# Fitting a helical minibinder to EthD

How does a binder grip a surface whose side chains offer so little to hold? This site on the ethyl tert-butyl ether degradation protein EthD, from Pseudomonadota, combines alanine-rich helices with hydrophobic strand residues and scattered acidic groups. A partner has to cover the nonpolar surface while accommodating the charges.

Target sequence: MGTPVILASAYYPYSAGARFDFDYYRQQHLTMVHRLLSPYGLLRSEVVRGLPSPDGNSPRYLAVGLLHFADPQRLADGLAAHGAEILADVSNYTDLSPDIQFAEVLP

The starting design, a 67-residue minibinder, met the site with helices 1 and 3: DDDDKINEAASRLYNKVMEELEEKRDDPEGRPLIEKLEKAYKSSYNEDGLLIFMRIAFDAWIFLVSQ

Folding the sequences together gives this model.
Amino acid sequence: MGTPVILASAYYPYSAGARFDFDYYRQQHLTMVHRLLSPYGLLRSEVVRGLPSPDGNSPRYLAVGLLHFADPQRLADGLAAHGAEILADVSNYTDLSPDIQFAEVLP
Amino acid sequence: DDDDKINEAASRLYNKVMEELEEKRDDPEGRPLIEKLEKAYKSSYNEDGLLIFMRIAFDAWIFLVSQ
Repeated sequence: MGTPVILASAYYPYSAGARFDFDYYRQQHLTMVHRLLSPYGLLRSEVVRGLPSPDGNSPRYLAVGLLHFADPQRLADGLAAHGAEILADVSNYTDLSPDIQFAEVLP
Repeated sequence: DDDDKINEAASRLYNKVMEELEEKRDDPEGRPLIEKLEKAYKSSYNEDGLLIFMRIAFDAWIFLVSQ
């Protein structure tokens, strides 16, 4: 009956020597994302830092950004209104291009 | 109605992305993205289709900002 919570996961694949400015992401990028997308159903956000594999190898993802949205229709409208602006900020914190997945959060 | 809202949201996103992507129709990387976008839009009439379409729209924007 109700609309599902949508998780947008932005995966930043590990690349040796790649820059990822976690302080900028947490303090500037996510602040901008909440300002622009809270009117479009953004509920909460997180960023996680990849840990090395048990073998000591590099992580598969240097970072993952996680955004929870109340429903897919409002998320689509938010992307239409602000998607280009949000993605233009990516080069301010990383040289990587995110690979995004949209998924339903299961109850 | 939920179907109407899904169709309307998909339409607005499609129009916005295509405004910026149309000039890349002759670009060897842009052309396949446009074709994927057009195909995904035609199937974006329910929630699952909308989510798939949003992923393709995101990829198109990644392409555009990398130009």

Every structure and outcome here was computed, and none was measured. Each round made substitutions in the parent, the best design so far. Substituted positions belong to the binder, and the residues they contact belong to the target.

## Helix 1 and its partners on helix 3

Round 1 combined A to S at position 9 with L to R at position 13. A9 had touched Q73, while L13 lay against A76, L79 and A80. The pair was predicted to be strongly deleterious, and no reliable complex emerged. Putting a charge on that nonpolar patch may have been costly.

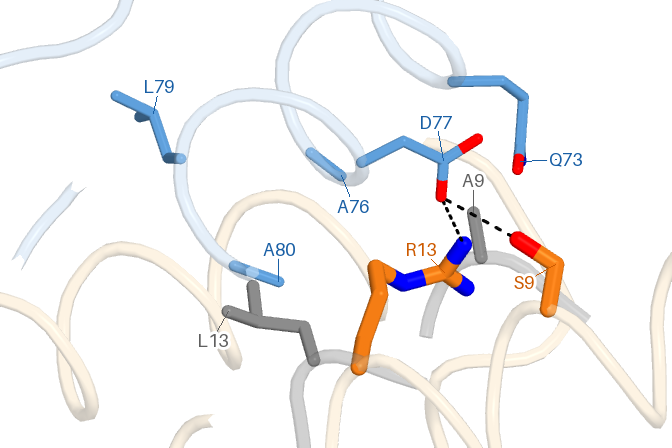
L to R at position 13 and A to S at position 9 beside target Q73, A76, L79 and A80, with old side chains gray, new ones orange and target residues blue. Dashes in these pictures mark polar contacts in a single prediction; a bond that most other predictions lack is treated as absent in the text.

In round 2 came A to M at position 9, beside Q73, and R to I at position 55. R55 had formed a salt bridge with D99, hydrogen-bonded to the I100 backbone and rested on I100 and F102. The prediction was again strongly deleterious, with no dependable pose. Methionine may have crowded position 9, though either change could be responsible.

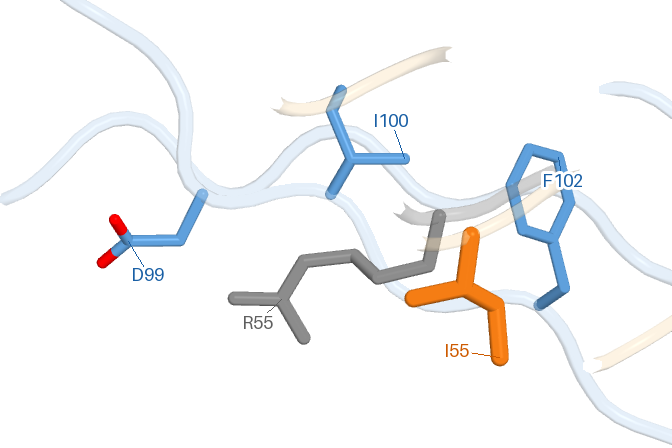
R to I at position 55, with target D99, I100 and F102.

Round 3 made I to V at position 6, which touched Q73, and V to I at position 65, which touched L87. These modest changes were predicted to be strongly deleterious. Both residues kept their partners, so the contacts left the result unexplained.

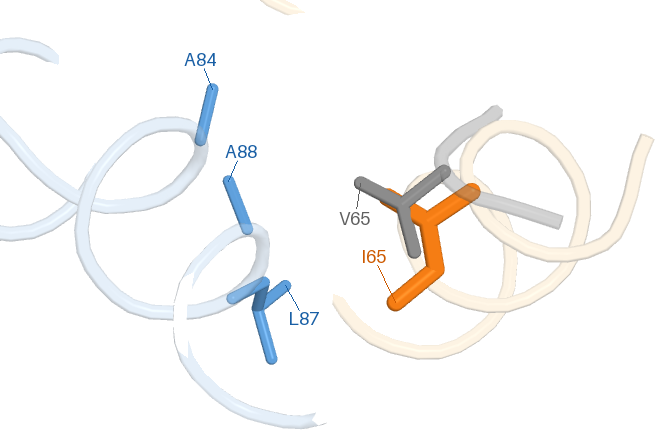
V to I at position 65, with target A84, L87 and A88.

Round 4 tried K to L at position 5 and K to V at position 16. The lysines had grazed Q73 and leaned on A80, respectively. The effect was predicted to be deleterious. Their replacements made the same contacts, offering no clear cause.

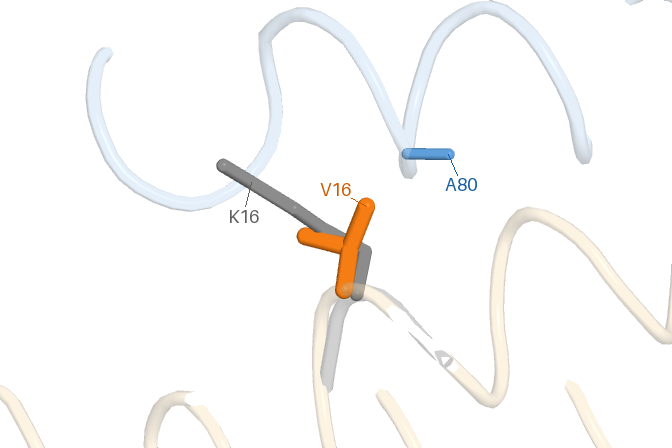
K to V at position 16, with target A80.

## The nonpolar middle of the interface

Round 5 introduced F to I at position 58 and W to L at position 61. F58 had covered L87, P98 and I100, and W61 had spanned L79, G83, A84 and L87. The pair was predicted to be strongly beneficial and became the parent.

I58 now reached L79, I100 and F102, while L61 sat on G83 and L87. Binder L51 gained F102 and V65 gained A84, although I62 lost P98. Smaller side chains probably let helix 3 settle more snugly, but neither substitution was tested alone.

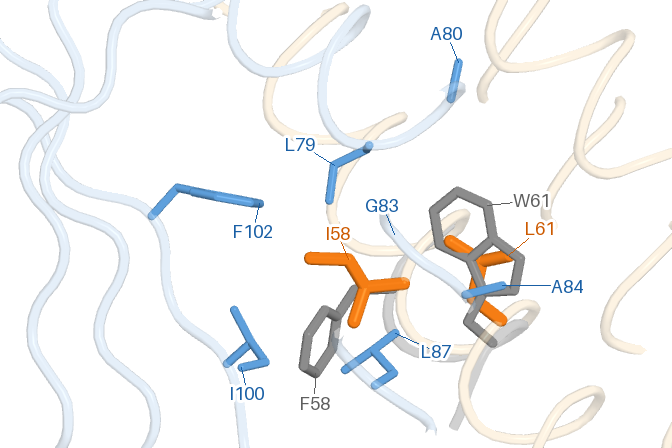
W to L at position 61 and F to I at position 58, with target L79, G83, L87, I100 and F102.

Round 6 paired L to V at position 13, over A76, L79 and A80, with L to M at position 50, over P72, Q73 and A76. A strongly deleterious effect was predicted. V13 no longer reached L79, M50 kept only A76, and binder M54 lost P72. Although L61 picked up L79, thinner packing around P72 and under helix 1 plausibly outweighed it.

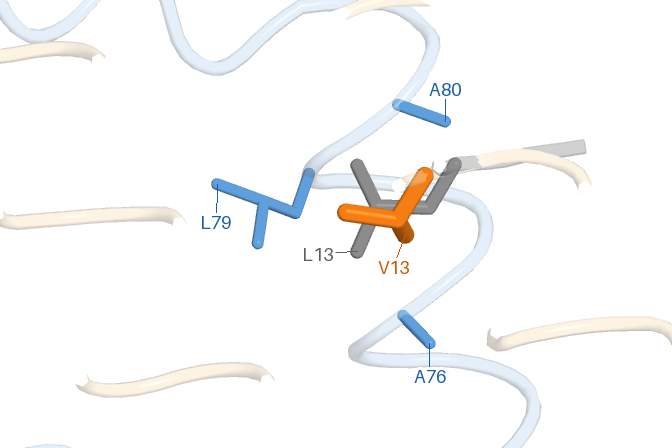
L to V at position 13, with target A76, L79 and A80.

Round 7 made L to R at position 50 and L to Q at position 51. L50 had covered P72, Q73 and A76, and L51 had touched P72, F102 and the target's I6. This was predicted to be strongly deleterious, and the binder's placement became uncertain. Polar groups would probably lose their water here with little compensation.

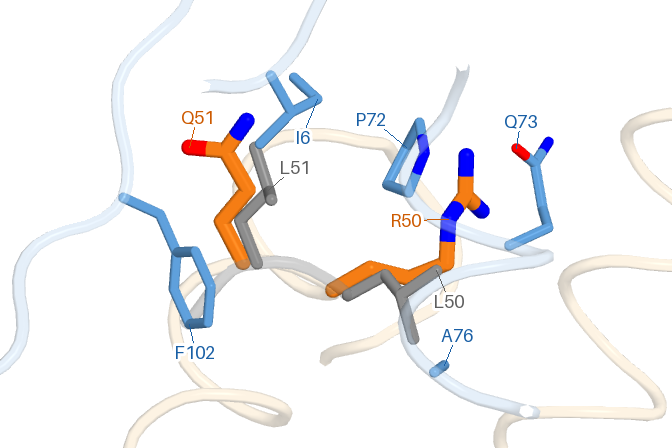
L to R at position 50 and L to Q at position 51, overlaid on the parent's pose near target I6, P72 and F102.

Round 8 combined L to K at position 13, L to I at position 50 and R to I at position 55. The original residues had covered the patches around A76 and P72 and paired with D99. The trio was predicted to be strongly deleterious and gave no trustworthy pose. As in round 1, a charge at position 13 was a suspect.

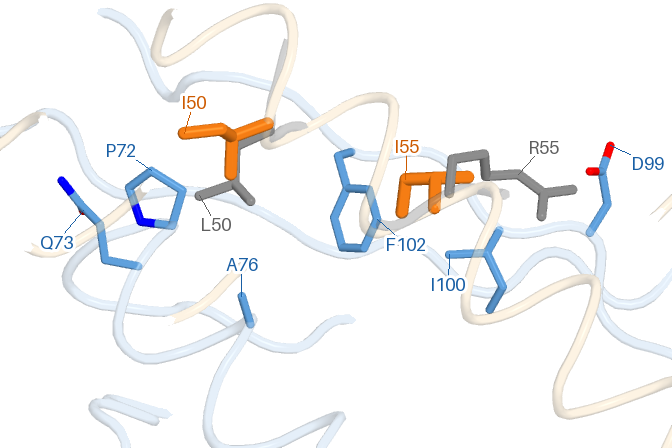
R to I at position 55 and L to I at position 50, overlaid on the parent's pose near target P72, D99 and F102.

## The acidic rim and neighboring packing

Round 9 brought K to E at position 5, R to S at position 55 and V to I at position 65. K5 had brushed Q73, R55 had engaged D99, I100 and F102, and V65 had met A84, L87 and A88. The net effect was predicted to be neutral, so the parent stayed.

E5 and I65 preserved their contacts, but S55 merely grazed F102. The salt bridge therefore looked dispensable in this combination, suggesting that its loss alone did not explain rounds 2 and 8.

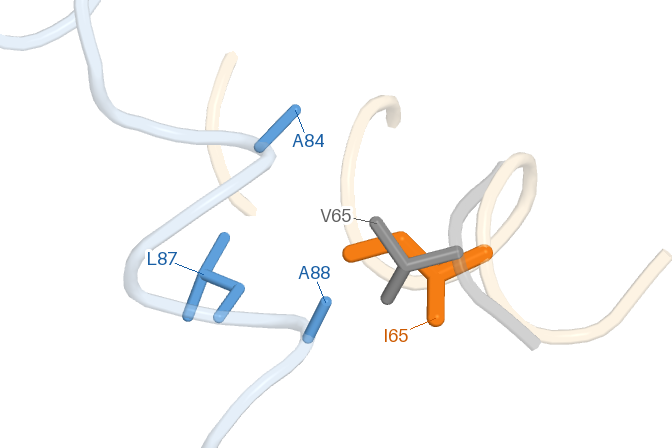
V to I at position 65, with target A84, L87 and A88.

Round 10 made I to F at position 6, E to K at position 47 and M to I at position 54. Binder I6 had touched Q73, E47 had touched P72, and M54 had spanned P72, L75, A76, L79 and F102. Predicted to be beneficial, this set became the new parent.

F6 kept Q73, and K47 added a salt bridge with E104 while staying on P72. I54 gave up L79, and binder L50 lost A76. The new charge pairing was an appealing explanation, but it was never isolated.

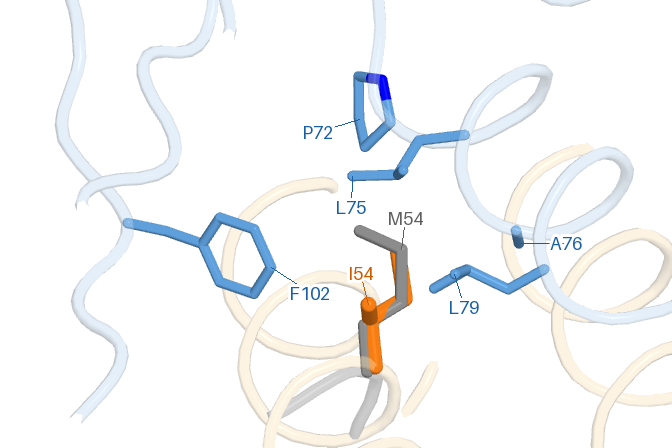
M to I at position 54, with target P72, L75, A76, L79 and F102.

Round 11 tried R to Y at position 12, L to A at position 61 and V to M at position 65. R12 had paired with D77, while L61 and V65 together covered G83, A84, L87 and A88. The outcome was predicted to be strongly deleterious, with no convincing complex. Losing the charge pair or leaving a gap over G83 could each have contributed.

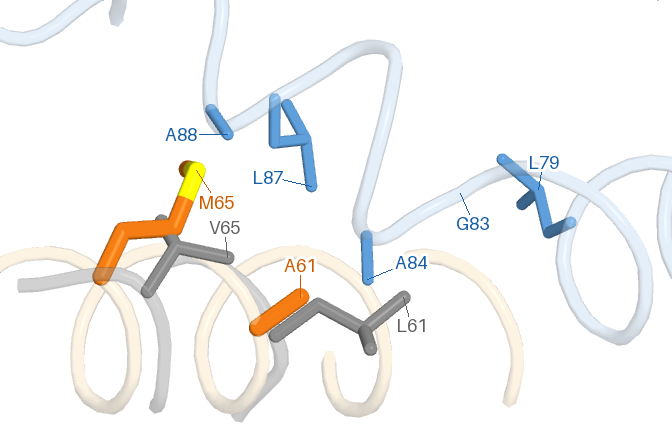
V to M at position 65 and L to A at position 61, overlaid on the parent's pose near target G83, A84, L87 and A88.

Round 12 combined R to W at position 55, the partner of D99, with L to M at position 61, over G83, A84 and L87. Together they were predicted to be deleterious. W55 kept the backbone hydrogen bond and added Q101, but lost the salt bridge. M61 exchanged A84 for L79, binder V65 lost A84, and binder D48 approached the like-charged E104. The new shapes may have shifted helix 3 unfavorably.

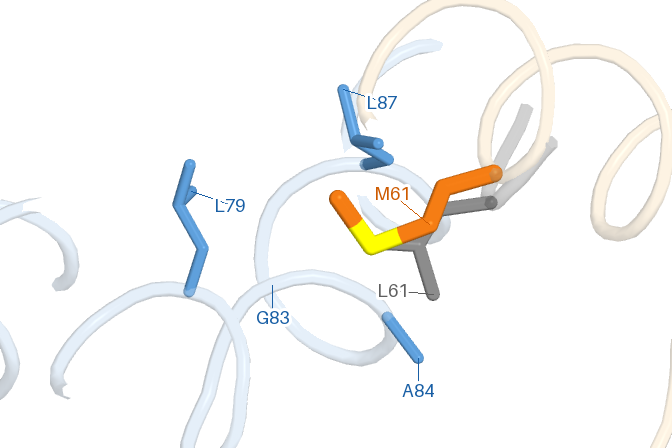
L to M at position 61, with target L79, G83, A84 and L87.

## The two ends of the contact surface

Round 13 made F to L at position 6, against Q73, and L to F at position 51, against P72, F102 and the target's I6. The exchange was predicted to be deleterious. Both positions kept their partners, but binder I54 lost P72, perhaps displaced by the larger ring nearby.

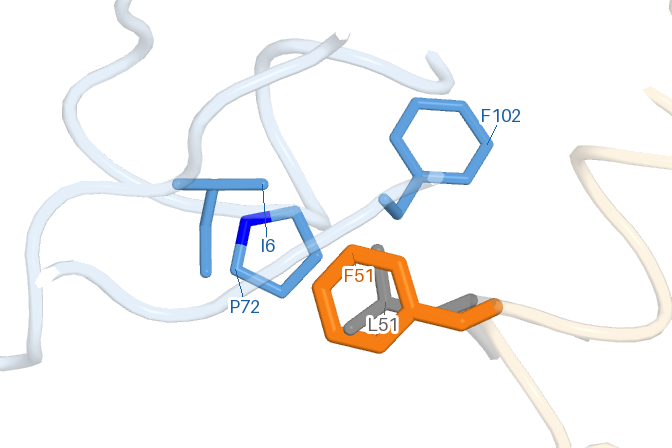
L to F at position 51, with target I6, P72 and F102.

Round 14 introduced A to Q at position 9, K to W at position 16 and L to F at position 50. These positions had touched Q73, A80, and P72 with Q73, respectively. The prediction was strongly deleterious, and no pose could be trusted. The added bulk may have prevented a close approach to the target's helix.

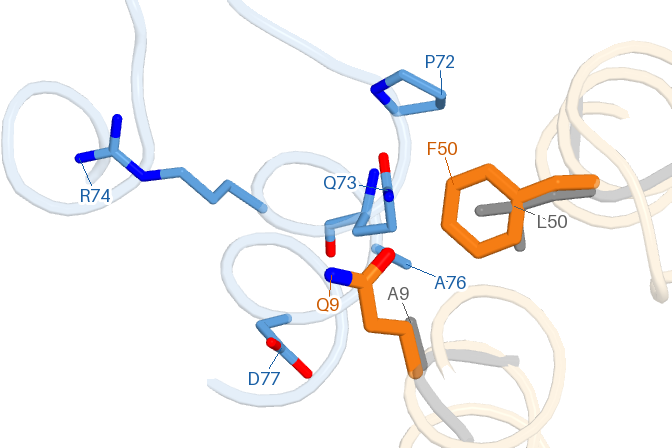
L to F at position 50 and A to Q at position 9, overlaid on the parent's pose near target P72, Q73 and A76.

Round 15 combined D to L at position 2, V to A at position 65 and S to K at position 66. Only V65 had made steady contacts, with A84, L87 and A88. The set was predicted to be neutral and was not kept. L2 stayed unengaged and A65 retained only L87, while K66 hydrogen-bonded to S97 and binder I62 regained P98. Gains and losses may have balanced.

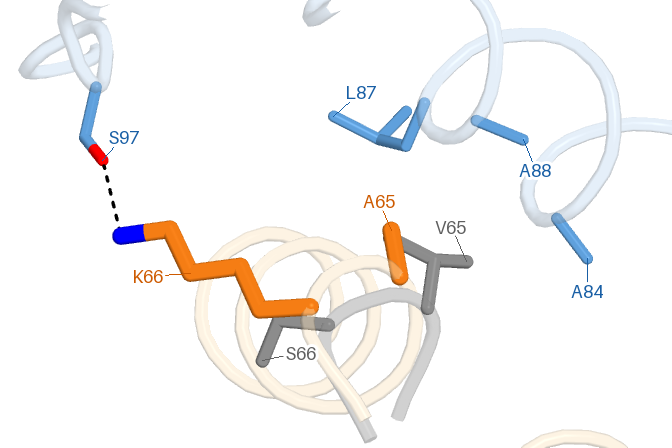
V to A at position 65 and S to K at position 66, with target A84, L87, A88 and S97.

Round 16 paired I to E at position 62, which lay on L87, with V to A at position 65, over A84, L87 and A88. This too was predicted to be neutral, leaving the parent in place. E62 hydrogen-bonded to S97, A65 touched only L87, and binder L61 lost L87. This edge apparently tolerated trading some packing for a polar contact.

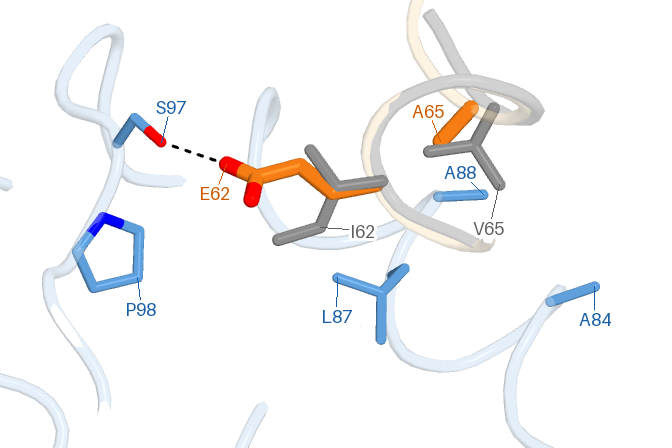
V to A at position 65 and I to E at position 62, with target L87, S97 and P98.

## What the EthD surface asks of a binder

The best design came from round 10 and carried the substitutions of rounds 5 and 10. It had a confidently modelled interface and was predicted to be a large improvement on the start: DDDDKFNEAASRLYNKVMEELEEKRDDPEGRPLIEKLEKAYKSSYNKDGLLIFIRIAIDALIFLVSQ

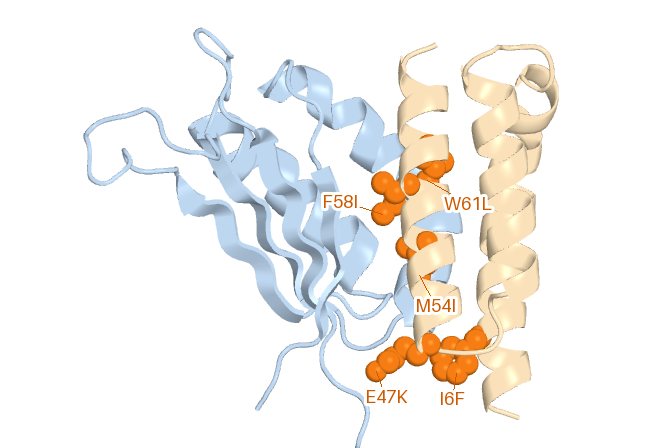
The final complex, with the target pale blue, the binder pale orange and side chains that differ from the start as orange spheres.

The predictions favored medium-sized aliphatic side chains through the core: binder L13 over target A76, L79 and A80, binder L50, L51 and I54 around target P72, and binder I58 and L61 along the stretch from target F102 to L87. Near target Q73, the favored design kept a small A9 and an aromatic F6. At the rim, binder R12, K47 and R55 paired with target D77, E104 and D99, though R55 appeared replaceable in one combination. Positions 62, 65 and 66 looked more forgiving.

The predictions disfavored combinations that put charged or polar groups at positions 13, 50 or 51, replaced A9, shortened position 13, or placed aromatic rings at positions 50 or 51. The starting aromatic pair at 58 and 61 also fared worse than its aliphatic replacement. Because substitutions always came in groups, these preferences are firmer for the combinations than for any single residue.